The target was the phage ABA sandwich domain-containing protein from Desulfosporosinus.

Target sequence: MKQRISTDQIQQLTAQQRDKLKEWWMPSFGDLFVFEDYCDENLFDTEDEININFFNAKIKPFSLPLLSVGQCLSLLAPYNPKLSFESNGLWHLEIQVKNDQKIYMEKDPIDVLFQAVKLVIS

Starting nanobody, numbered sequentially along the chain: QVQLVESGGGLVQPRGSLRLSCAASGFTLDTYFVSWYRQAPGKEREMVSTIYVRRDITNYSDSVKGRFTISRDNAKNTVYLHMNSLKPEDTAVYYCNAHRVVRLPWGQGTQVTVSS

Computed backbone of the complex, before any changes:
């Protein structure tokens, strides 16, 4: 079961979507990220190795977060997300966008969250 | 076998210079953050300098900024710490460490002694 969006999913994002994701992302201990020009996974680790000022100035501009389930939900919070596992064996996500209800269904919760995230950072 | 080995320490007079080496075997440093740390007797280990090897992005602690330079030699799979204008307070065991997701185990380090 996937716990974070994948490097393949990150590669689906447009330049505008990437910029919005970077604007939202406030790096904290334990976050995973990749460099845009080379998709190696990296951990934003202990505070004594990289301080937040150095990271934000020198690393973050070239980086994208591999969002966790919790980070996806936090990003989606303004859209009133309702996530449930249904008897059909699928994860269902409902969000509210400008009086419209959007519904997503996938076998993996990170995949359903990613589809909604892609929409709202468009 | 994955390992990092520190070398190049020694006894030096104040205002002297040393070059420490951090040589990697069993993996390439290219996509790693490599950091130098130091630990003086009775003190906690502290970060001295960091490099993200692939992009040559460097950072320094305030106590060494302007005096120390971290660099890489990709052909030798080695990171260096060039220490200039050494002071007695730089006396410590120096360690290098590397990480991406998981931090490598600490090595034995290399002793730097700056005579008072």
């Amino acid at each position: 079961m996937k716990q974070r969006i994948s490097t393949d999913q990150i590669q689906q994002l447009t330049a505008q979507q990437r910029d919005k994701l970077k604007e939202w992302w406030m790096p904290s201990f334990g976050d995973l990220f990749v460099f845009e020009d080379y998709c190696d996974e990296n951990l934003f680790d202990t505070e004594d190795e990289i301080n937040i000022n150095f990271f934000n100035a020198k690393i973050k501009p070239f980086s994208l977060p591999l969002l966790s389930v919790g980070q996806c939900l936090s990003l989606l919070a303004p859209y009133n997300p309702k996530l449930s596992f249904e008897s059909n064996g699928l994860w269902h996500l409902e969000i509210q966008v400008k009086n419209d209800q959007k519904i997503y269904m996938e076998k993996d919760p990170i995949d359903v969250l990613f589809q909604a995230v892609k929409l709202v950072i468009s | 076998q994955v390992q990092l080995v520190e070398s190049g320490g020694g006894l030096v007079q104040p205002r002297g210079s040393l070059r420490l080496s951090c040589a990697a075997s069993g993996f390439t440093l290219d996509t790693y953050f490599v950091s130098w740390y130091r630990q003086a007797p009775g003190k906690e280990r502290e970060m001295v300098s960091t490099i993200y090897v692939r992009r040559d992005i460097t950072n320094y602690s305030d106590s060494v900024k302007g005096r120390f330079t971290i660099s890489r030699d990709n052909a030798k799979n080695t990171v260096y710490l060039h220490m200039n204008s050494l002071k007695p307070e730089d006396t410590a065991v120096y360690y290098c460490n590397a990480h991406r997701v998981v931090r490598l185990p600490w090595g034995q380090g290399t002793q730097v002694t700056v005579s008072s």

Nothing was measured in the laboratory; all structures and effects on binding were computed.

The first mutant, Asn97Tyr in CDR3, lowered predicted affinity. Binder Asn97 had made no steady contact with the target, and the mutant could not be placed reliably, so the contacts did not explain the loss. The starting design remained the incumbent.

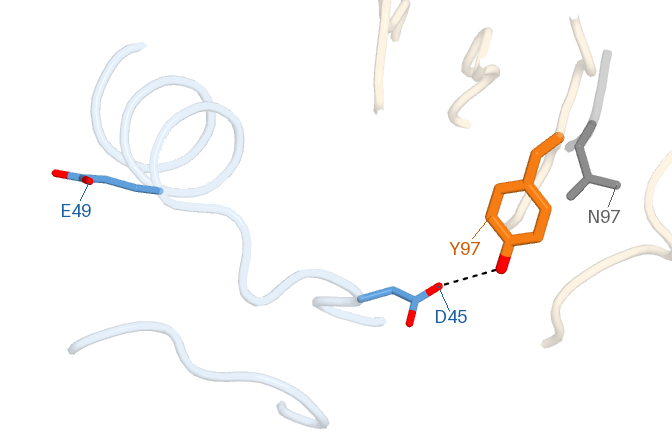
Asn97Tyr, with the old side chain in gray, the new one in orange, and target Asp45 and Glu49 in blue. In every panel, a dashed line is a polar contact in that particular model; only those that persist from model to model count as bonds in the text.

Thr31Asn/Phe33Leu/Ser35Gly in CDR1 was expected to weaken the complex greatly. Binder Thr31 had rested on target Tyr38, and binder Phe33 on target Phe33, Phe35 and Ile59, while Ser35 had no steady partner. No dependable binding mode emerged, and no single edit could be blamed.

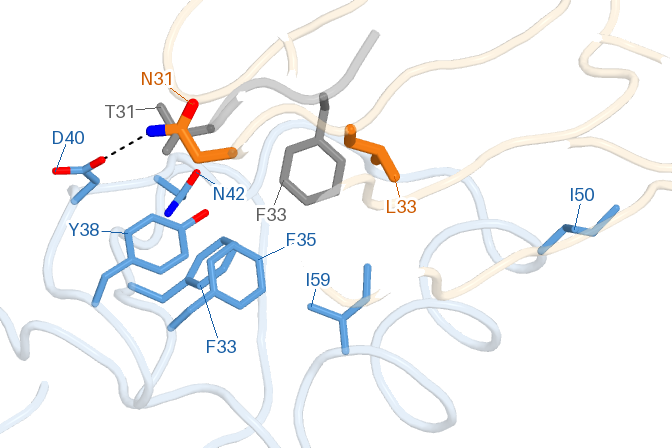
Phe33Leu and Thr31Asn, with target residues including Phe33, Phe35, Tyr38 and Ile59.

The outcome of Thr31Ser was no real change in predicted binding. Serine kept the contact with target Tyr38 and added one with Asp40, suggesting that the threonine methyl group was dispensable. The edit was not carried forward.

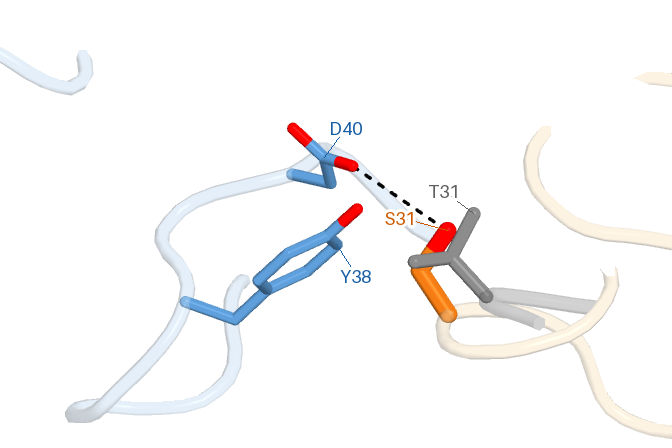
Thr31Ser beside target Tyr38 and Asp40.

With Phe33Ser/Arg54Ser/Arg100Lys, modelled binding improved. Binder Ser33 only grazed target Phe35, giving up the ring's hydrophobic contacts. Position 54 left target Tyr38 to lie against Phe35 and hydrogen-bond to Asp37. Binder Lys100 lost contact with target Asn42 but kept the salt bridge to Asp40 and the backbone hydrogen bond with Leu43.

Elsewhere, binder Tyr37 and Tyr52 gained hydrogen bonds to target Asp48 and Glu49, respectively, and binder Met47 met target Ile50, while binder Arg55 lost its salt bridge to target Asp37. Smaller side chains may have let the nanobody settle differently, though no edit was isolated. This mutant became the incumbent.

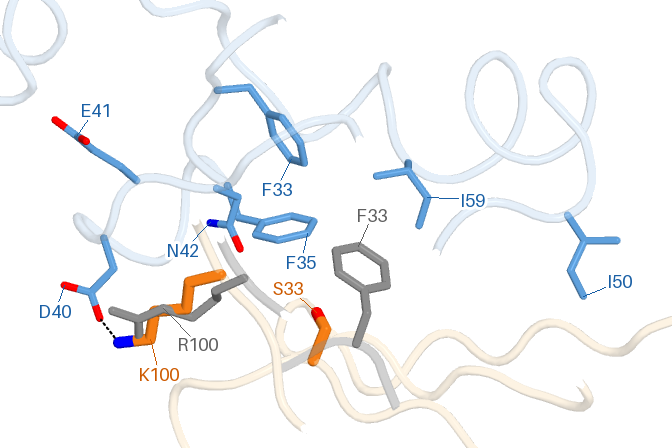
Arg100Lys and Phe33Ser, with target residues including Phe35, Asp40 and Asn42.

The verdict on Leu29Val was sharply reduced predicted binding. Binder Leu29 had no steady target contact, and the mutant's placement was uncertain. The leucine may have supported the shape of CDR1, but the contacts offered no explanation.

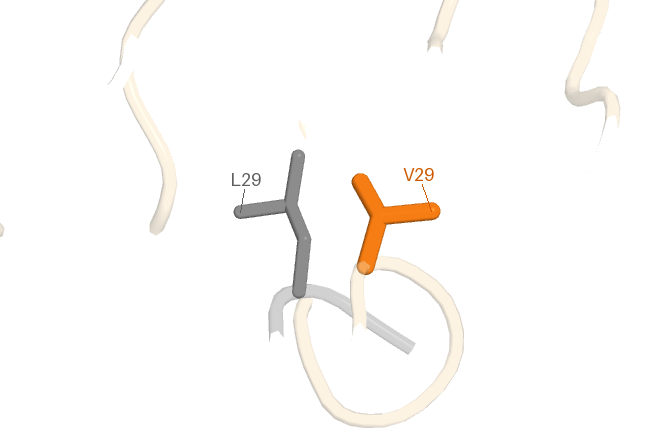
Leu29Val, with no target residue near enough to be drawn.

Arg55Tyr strongly destabilized the modelled complex. Binder Arg55 had leaned on target Phe62, and no reliable arrangement was found with tyrosine. A flexible, positive side chain may have suited this acidic target better than a rigid, neutral ring.

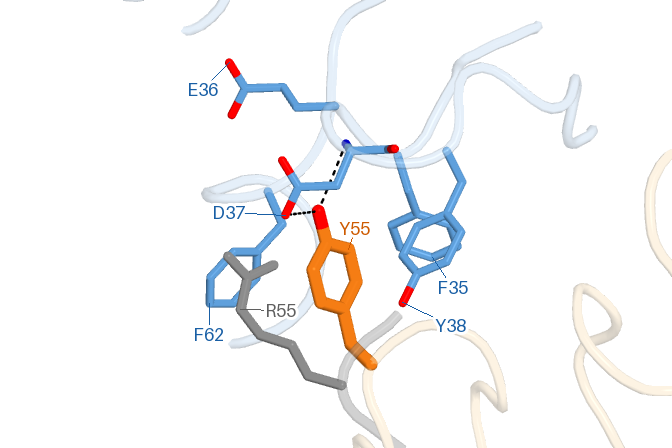
Arg55Tyr, with target residues including Glu36, Asp37 and Phe62.

Tyr52Ser lowered predicted affinity by a wide margin. Binder Tyr52 had hydrogen-bonded to target Glu49 while lying against that residue, Phe54 and Ile59. The mutant could not be positioned with confidence; serine was probably too short to fill either role.

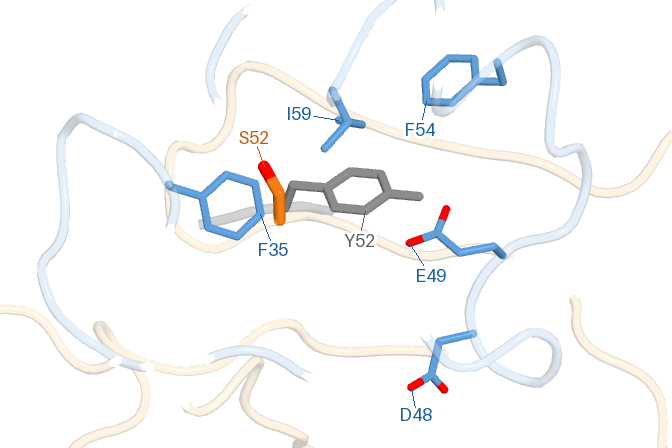
Tyr52Ser overlaid on the earlier pose, with target residues including Glu49, Phe54 and Ile59.

Ser54Ile was expected to strengthen the complex. Isoleucine gave up the hydrogen bond to target Asp37, kept the contact with Phe35 and added Phe62. Covering these aromatic rings with a nonpolar side chain apparently outweighed the lost polar bond. This mutant became the incumbent.

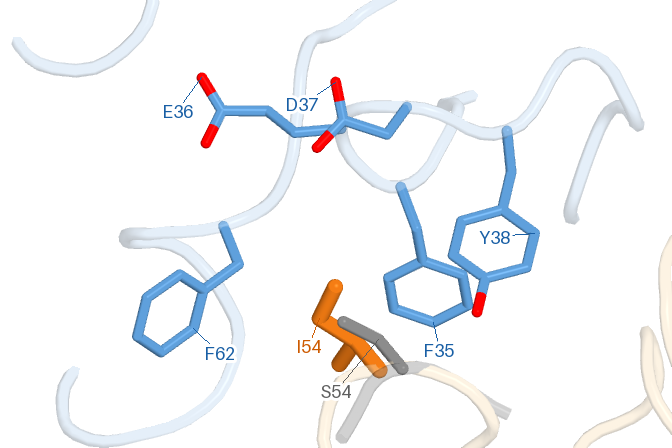
Ser54Ile, with target residues including Phe35, Asp37 and Phe62.

The outcome of Ile54Leu was a loss of predicted binding. Leucine reached target Ile59 as well as Phe35 and Phe62, but the links from binder Tyr37, Met47 and Tyr52 to target Asp48, Ile50 and Glu49, respectively, were disrupted, including both hydrogen bonds. Moving the side-chain branch outward may have shifted the whole binder, so that a local gain cost more elsewhere.

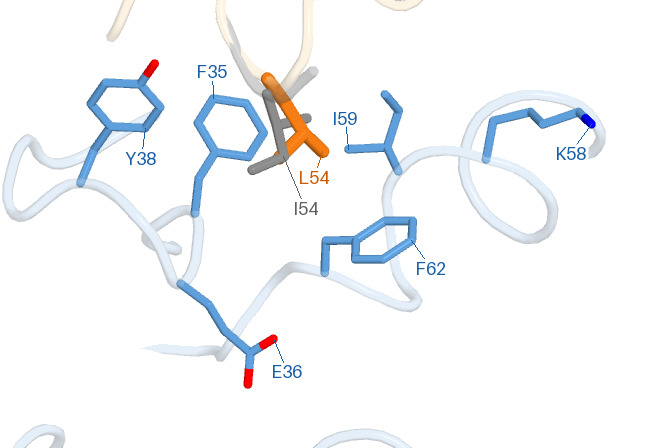
Ile54Leu, with target residues including Phe35, Ile59 and Phe62.

With Tyr52Trp, modelled binding worsened greatly, and no trustworthy complex was obtained. Tryptophan is aromatic but bulkier, and lacks the hydroxyl that probably bonded to target Glu49. Aromatic character alone thus seemed insufficient beside target Phe54 and Ile59.

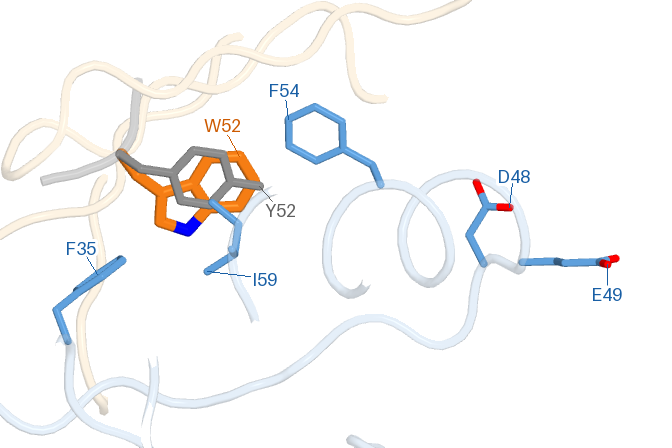
Tyr52Trp, with target residues including Glu49, Phe54 and Ile59.

The verdict on Tyr52Pro was much weaker predicted binding, with the binder's orientation left unresolved. Proline offered neither a ring like tyrosine's for target Phe54 and Ile59 nor a donor for Glu49, and it may also have strained the CDR2 backbone.

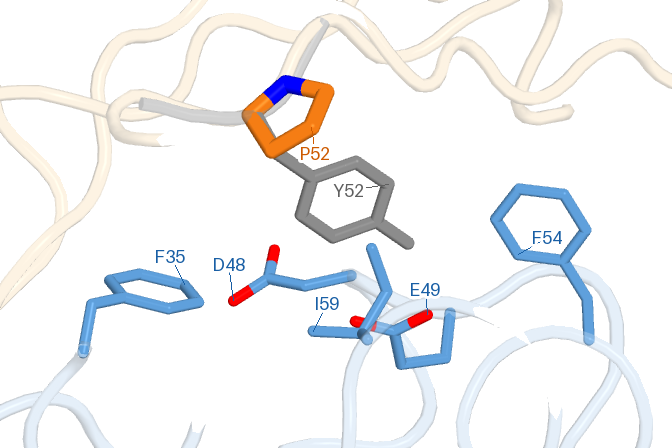
Tyr52Pro overlaid on the earlier pose, with target residues including Glu49, Phe54 and Ile59.

Ile54Val left the computed stability of the complex about unchanged. Valine retained the contacts with target Phe35 and Phe62. Like isoleucine and unlike leucine, it branches at the beta carbon, suggesting that shape mattered here alongside hydrophobicity. The incumbent kept Ile54.

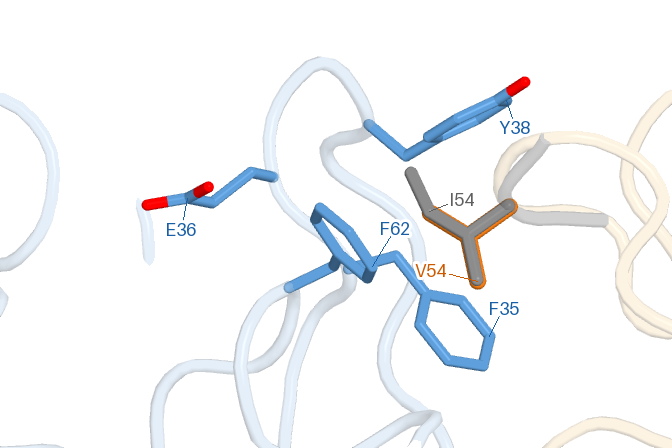
Ile54Val, with target Phe35, Glu36, Tyr38 and Phe62.

Ile57Val/Asn59Tyr/His99Phe lowered predicted affinity. Binder Ile57 had touched target Phe54, Lys58, Ile59 and Phe62, of which valine kept only Ile59. Binder Tyr59 stayed on target Phe54 and added a hydrogen bond to Asn51, while position 99 left target Asp48 and merely brushed Asn42. The hydrogen bonds from binder Tyr37 and Tyr52 disappeared, as did the contact of binder Met47 with target Ile50. This mutant alone could not apportion the loss.

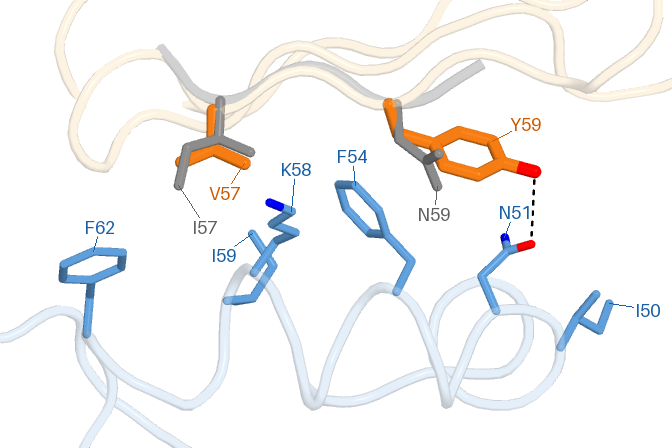
Ile57Val and Asn59Tyr, with target residues including Asn51, Phe54 and Ile59.

Ile57Val alone was expected to weaken the complex severely. Valine kept target Phe54 and Ile59 but lost Lys58 and Phe62, and the same interactions of binder Tyr37, Met47 and Tyr52 vanished. Isoleucine's extra carbon appeared to help seat the binder against this helical patch. Because the preceding mutant fared less badly, its other edits may together have partly compensated.

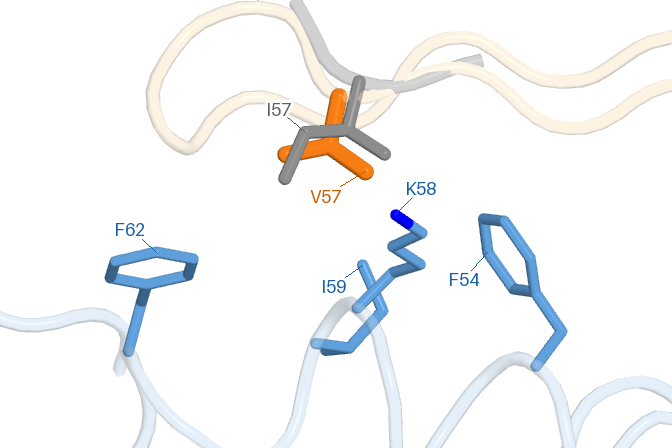
Ile57Val, with target Phe54, Lys58, Ile59 and Phe62.

The outcome of Tyr52Lys was a large loss of predicted binding. Although lysine could in principle pair with target Glu49, no convincing binding mode was found. Charge apparently could not replace a flat ring against target Phe54 and Ile59.

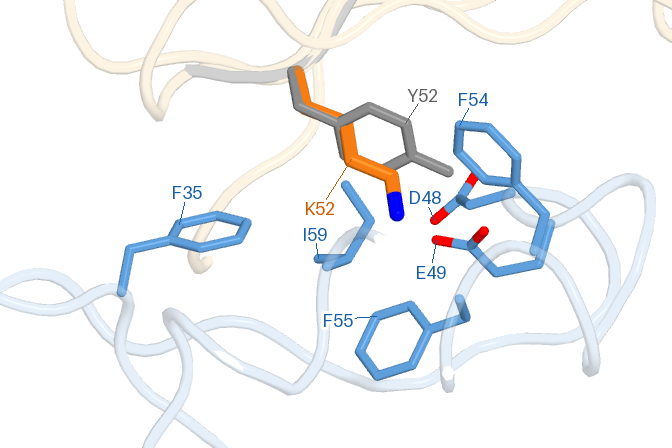
Tyr52Lys overlaid on the earlier pose, with target residues including Glu49, Phe54 and Ile59.

With Thr50Arg, modelled binding improved. Binder Thr50 had only skimmed target Asp48, whereas arginine hydrogen-bonded to that residue's backbone and formed a salt bridge with Glu49. Its length and positive charge probably suited this acidic stretch. Binder Asn59 also gained contact with target Ile50, and binder Val101 lost target Asn42. This mutant became the incumbent.

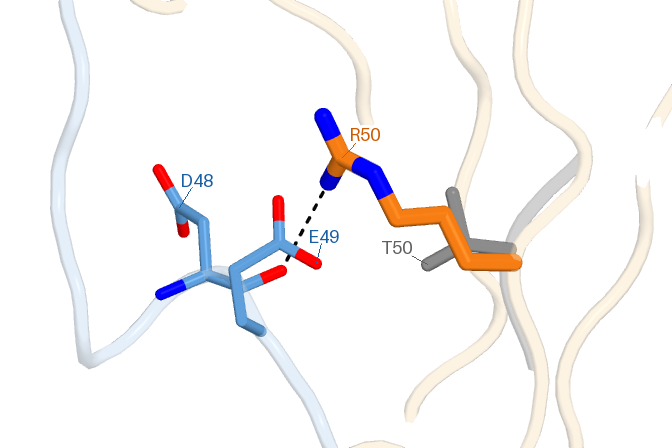
Thr50Arg beside target Asp48 and Glu49.

The verdict on Arg50Ser/Tyr52Gly/Ile54Tyr was greatly reduced predicted binding. The edits removed both side chains bonded to target Glu49 and put a large ring where isoleucine had fitted against target Phe35, Ile59 and Phe62. The complex could not be modelled reliably. Losing Tyr52 may have been enough, given the earlier mutants, but the effects were not separable.

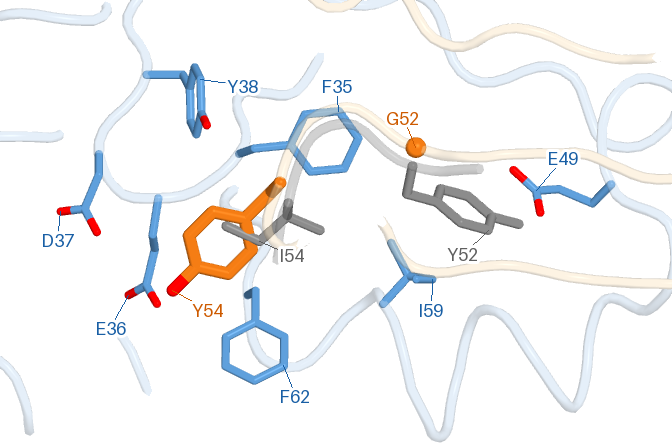
Ile54Tyr and Tyr52Gly overlaid on the earlier pose, with target residues including Phe35, Glu49 and Phe62.

Ser33Thr/Val53Phe/Arg103Lys left the predicted stability of the complex much the same. Position 33 exchanged a faint contact with target Phe35 for one with Asn42, and binder Phe53 lay on target Phe35 and Tyr38 as valine had. Position 103 lost its salt bridge to target Asp48. Binder Tyr37 lost its hydrogen bond, and Met47 moved from target Asp48 and Ile50 to Glu47. Binder Arg50 gained a salt bridge to target Asp45 and contact with Glu47, perhaps balancing the losses. These edits were not kept.

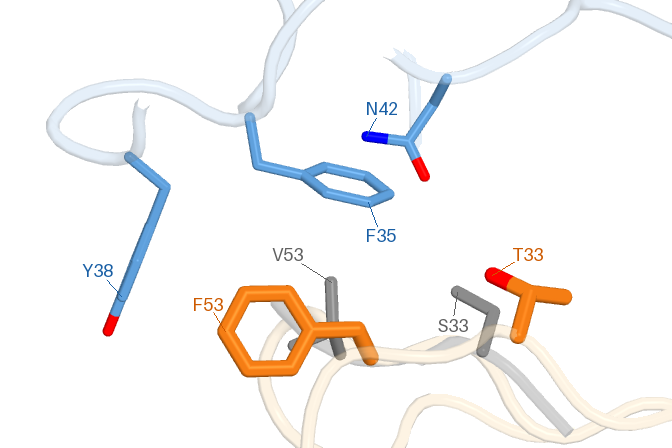
Val53Phe and Ser33Thr, with target Phe35, Tyr38 and Asn42.

The best design overall carried Phe33Ser/Thr50Arg/Arg54Ile/Arg100Lys. It was predicted to bind far better than the starting nanobody, with a confidently modelled interface.

Final sequence: QVQLVESGGGLVQPRGSLRLSCAASGFTLDTYSVSWYRQAPGKEREMVSRIYVIRDITNYSDSVKGRFTISRDNAKNTVYLHMNSLKPEDTAVYYCNAHKVVRLPWGQGTQVTVSS

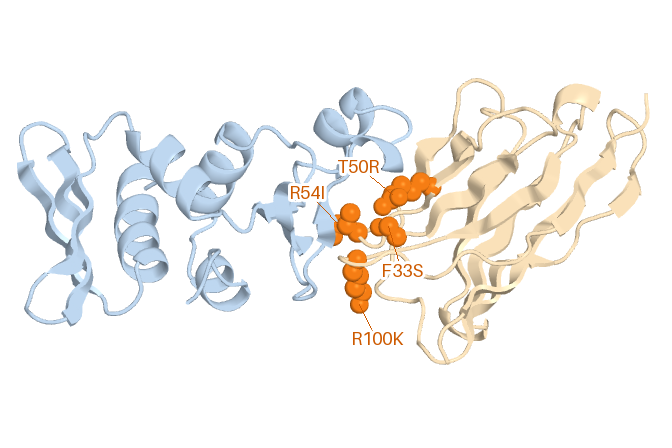
The final complex, with the target in pale blue, the binder in pale orange, and side chains that differ from the start as orange spheres.

The predictions favored a binder whose CDR2 covered the target's hydrophobic patch of Phe35, Phe54, Ile59 and Phe62 with closely fitting side chains: tyrosine at 52, also bonding to target Glu49, isoleucine or valine at 54, arginine at 55 and isoleucine at 57. Around that patch, they favored positive charges and hydrogen-bond donors facing acidic residues, with binder Arg50 at target Glu49, binder Lys100 at target Asp40, and binder Tyr37, His99 and Arg103 at target Asp48. The CDR3 backbone also paired with target Leu43.

Binder positions 31, 33, 53 and 103 tolerated some change, with small polar residues accepted at 31 and 33. The predictions disfavored every tested replacement of binder Tyr52, shortening Ile57, leucine at 54 and tyrosine at 55, as well as Leu29Val and Asn97Tyr, although those positions had no steady target contact. Added local contacts did not pay when the hydrogen bond from binder Tyr52 to target Glu49 and its neighboring interactions were lost with them.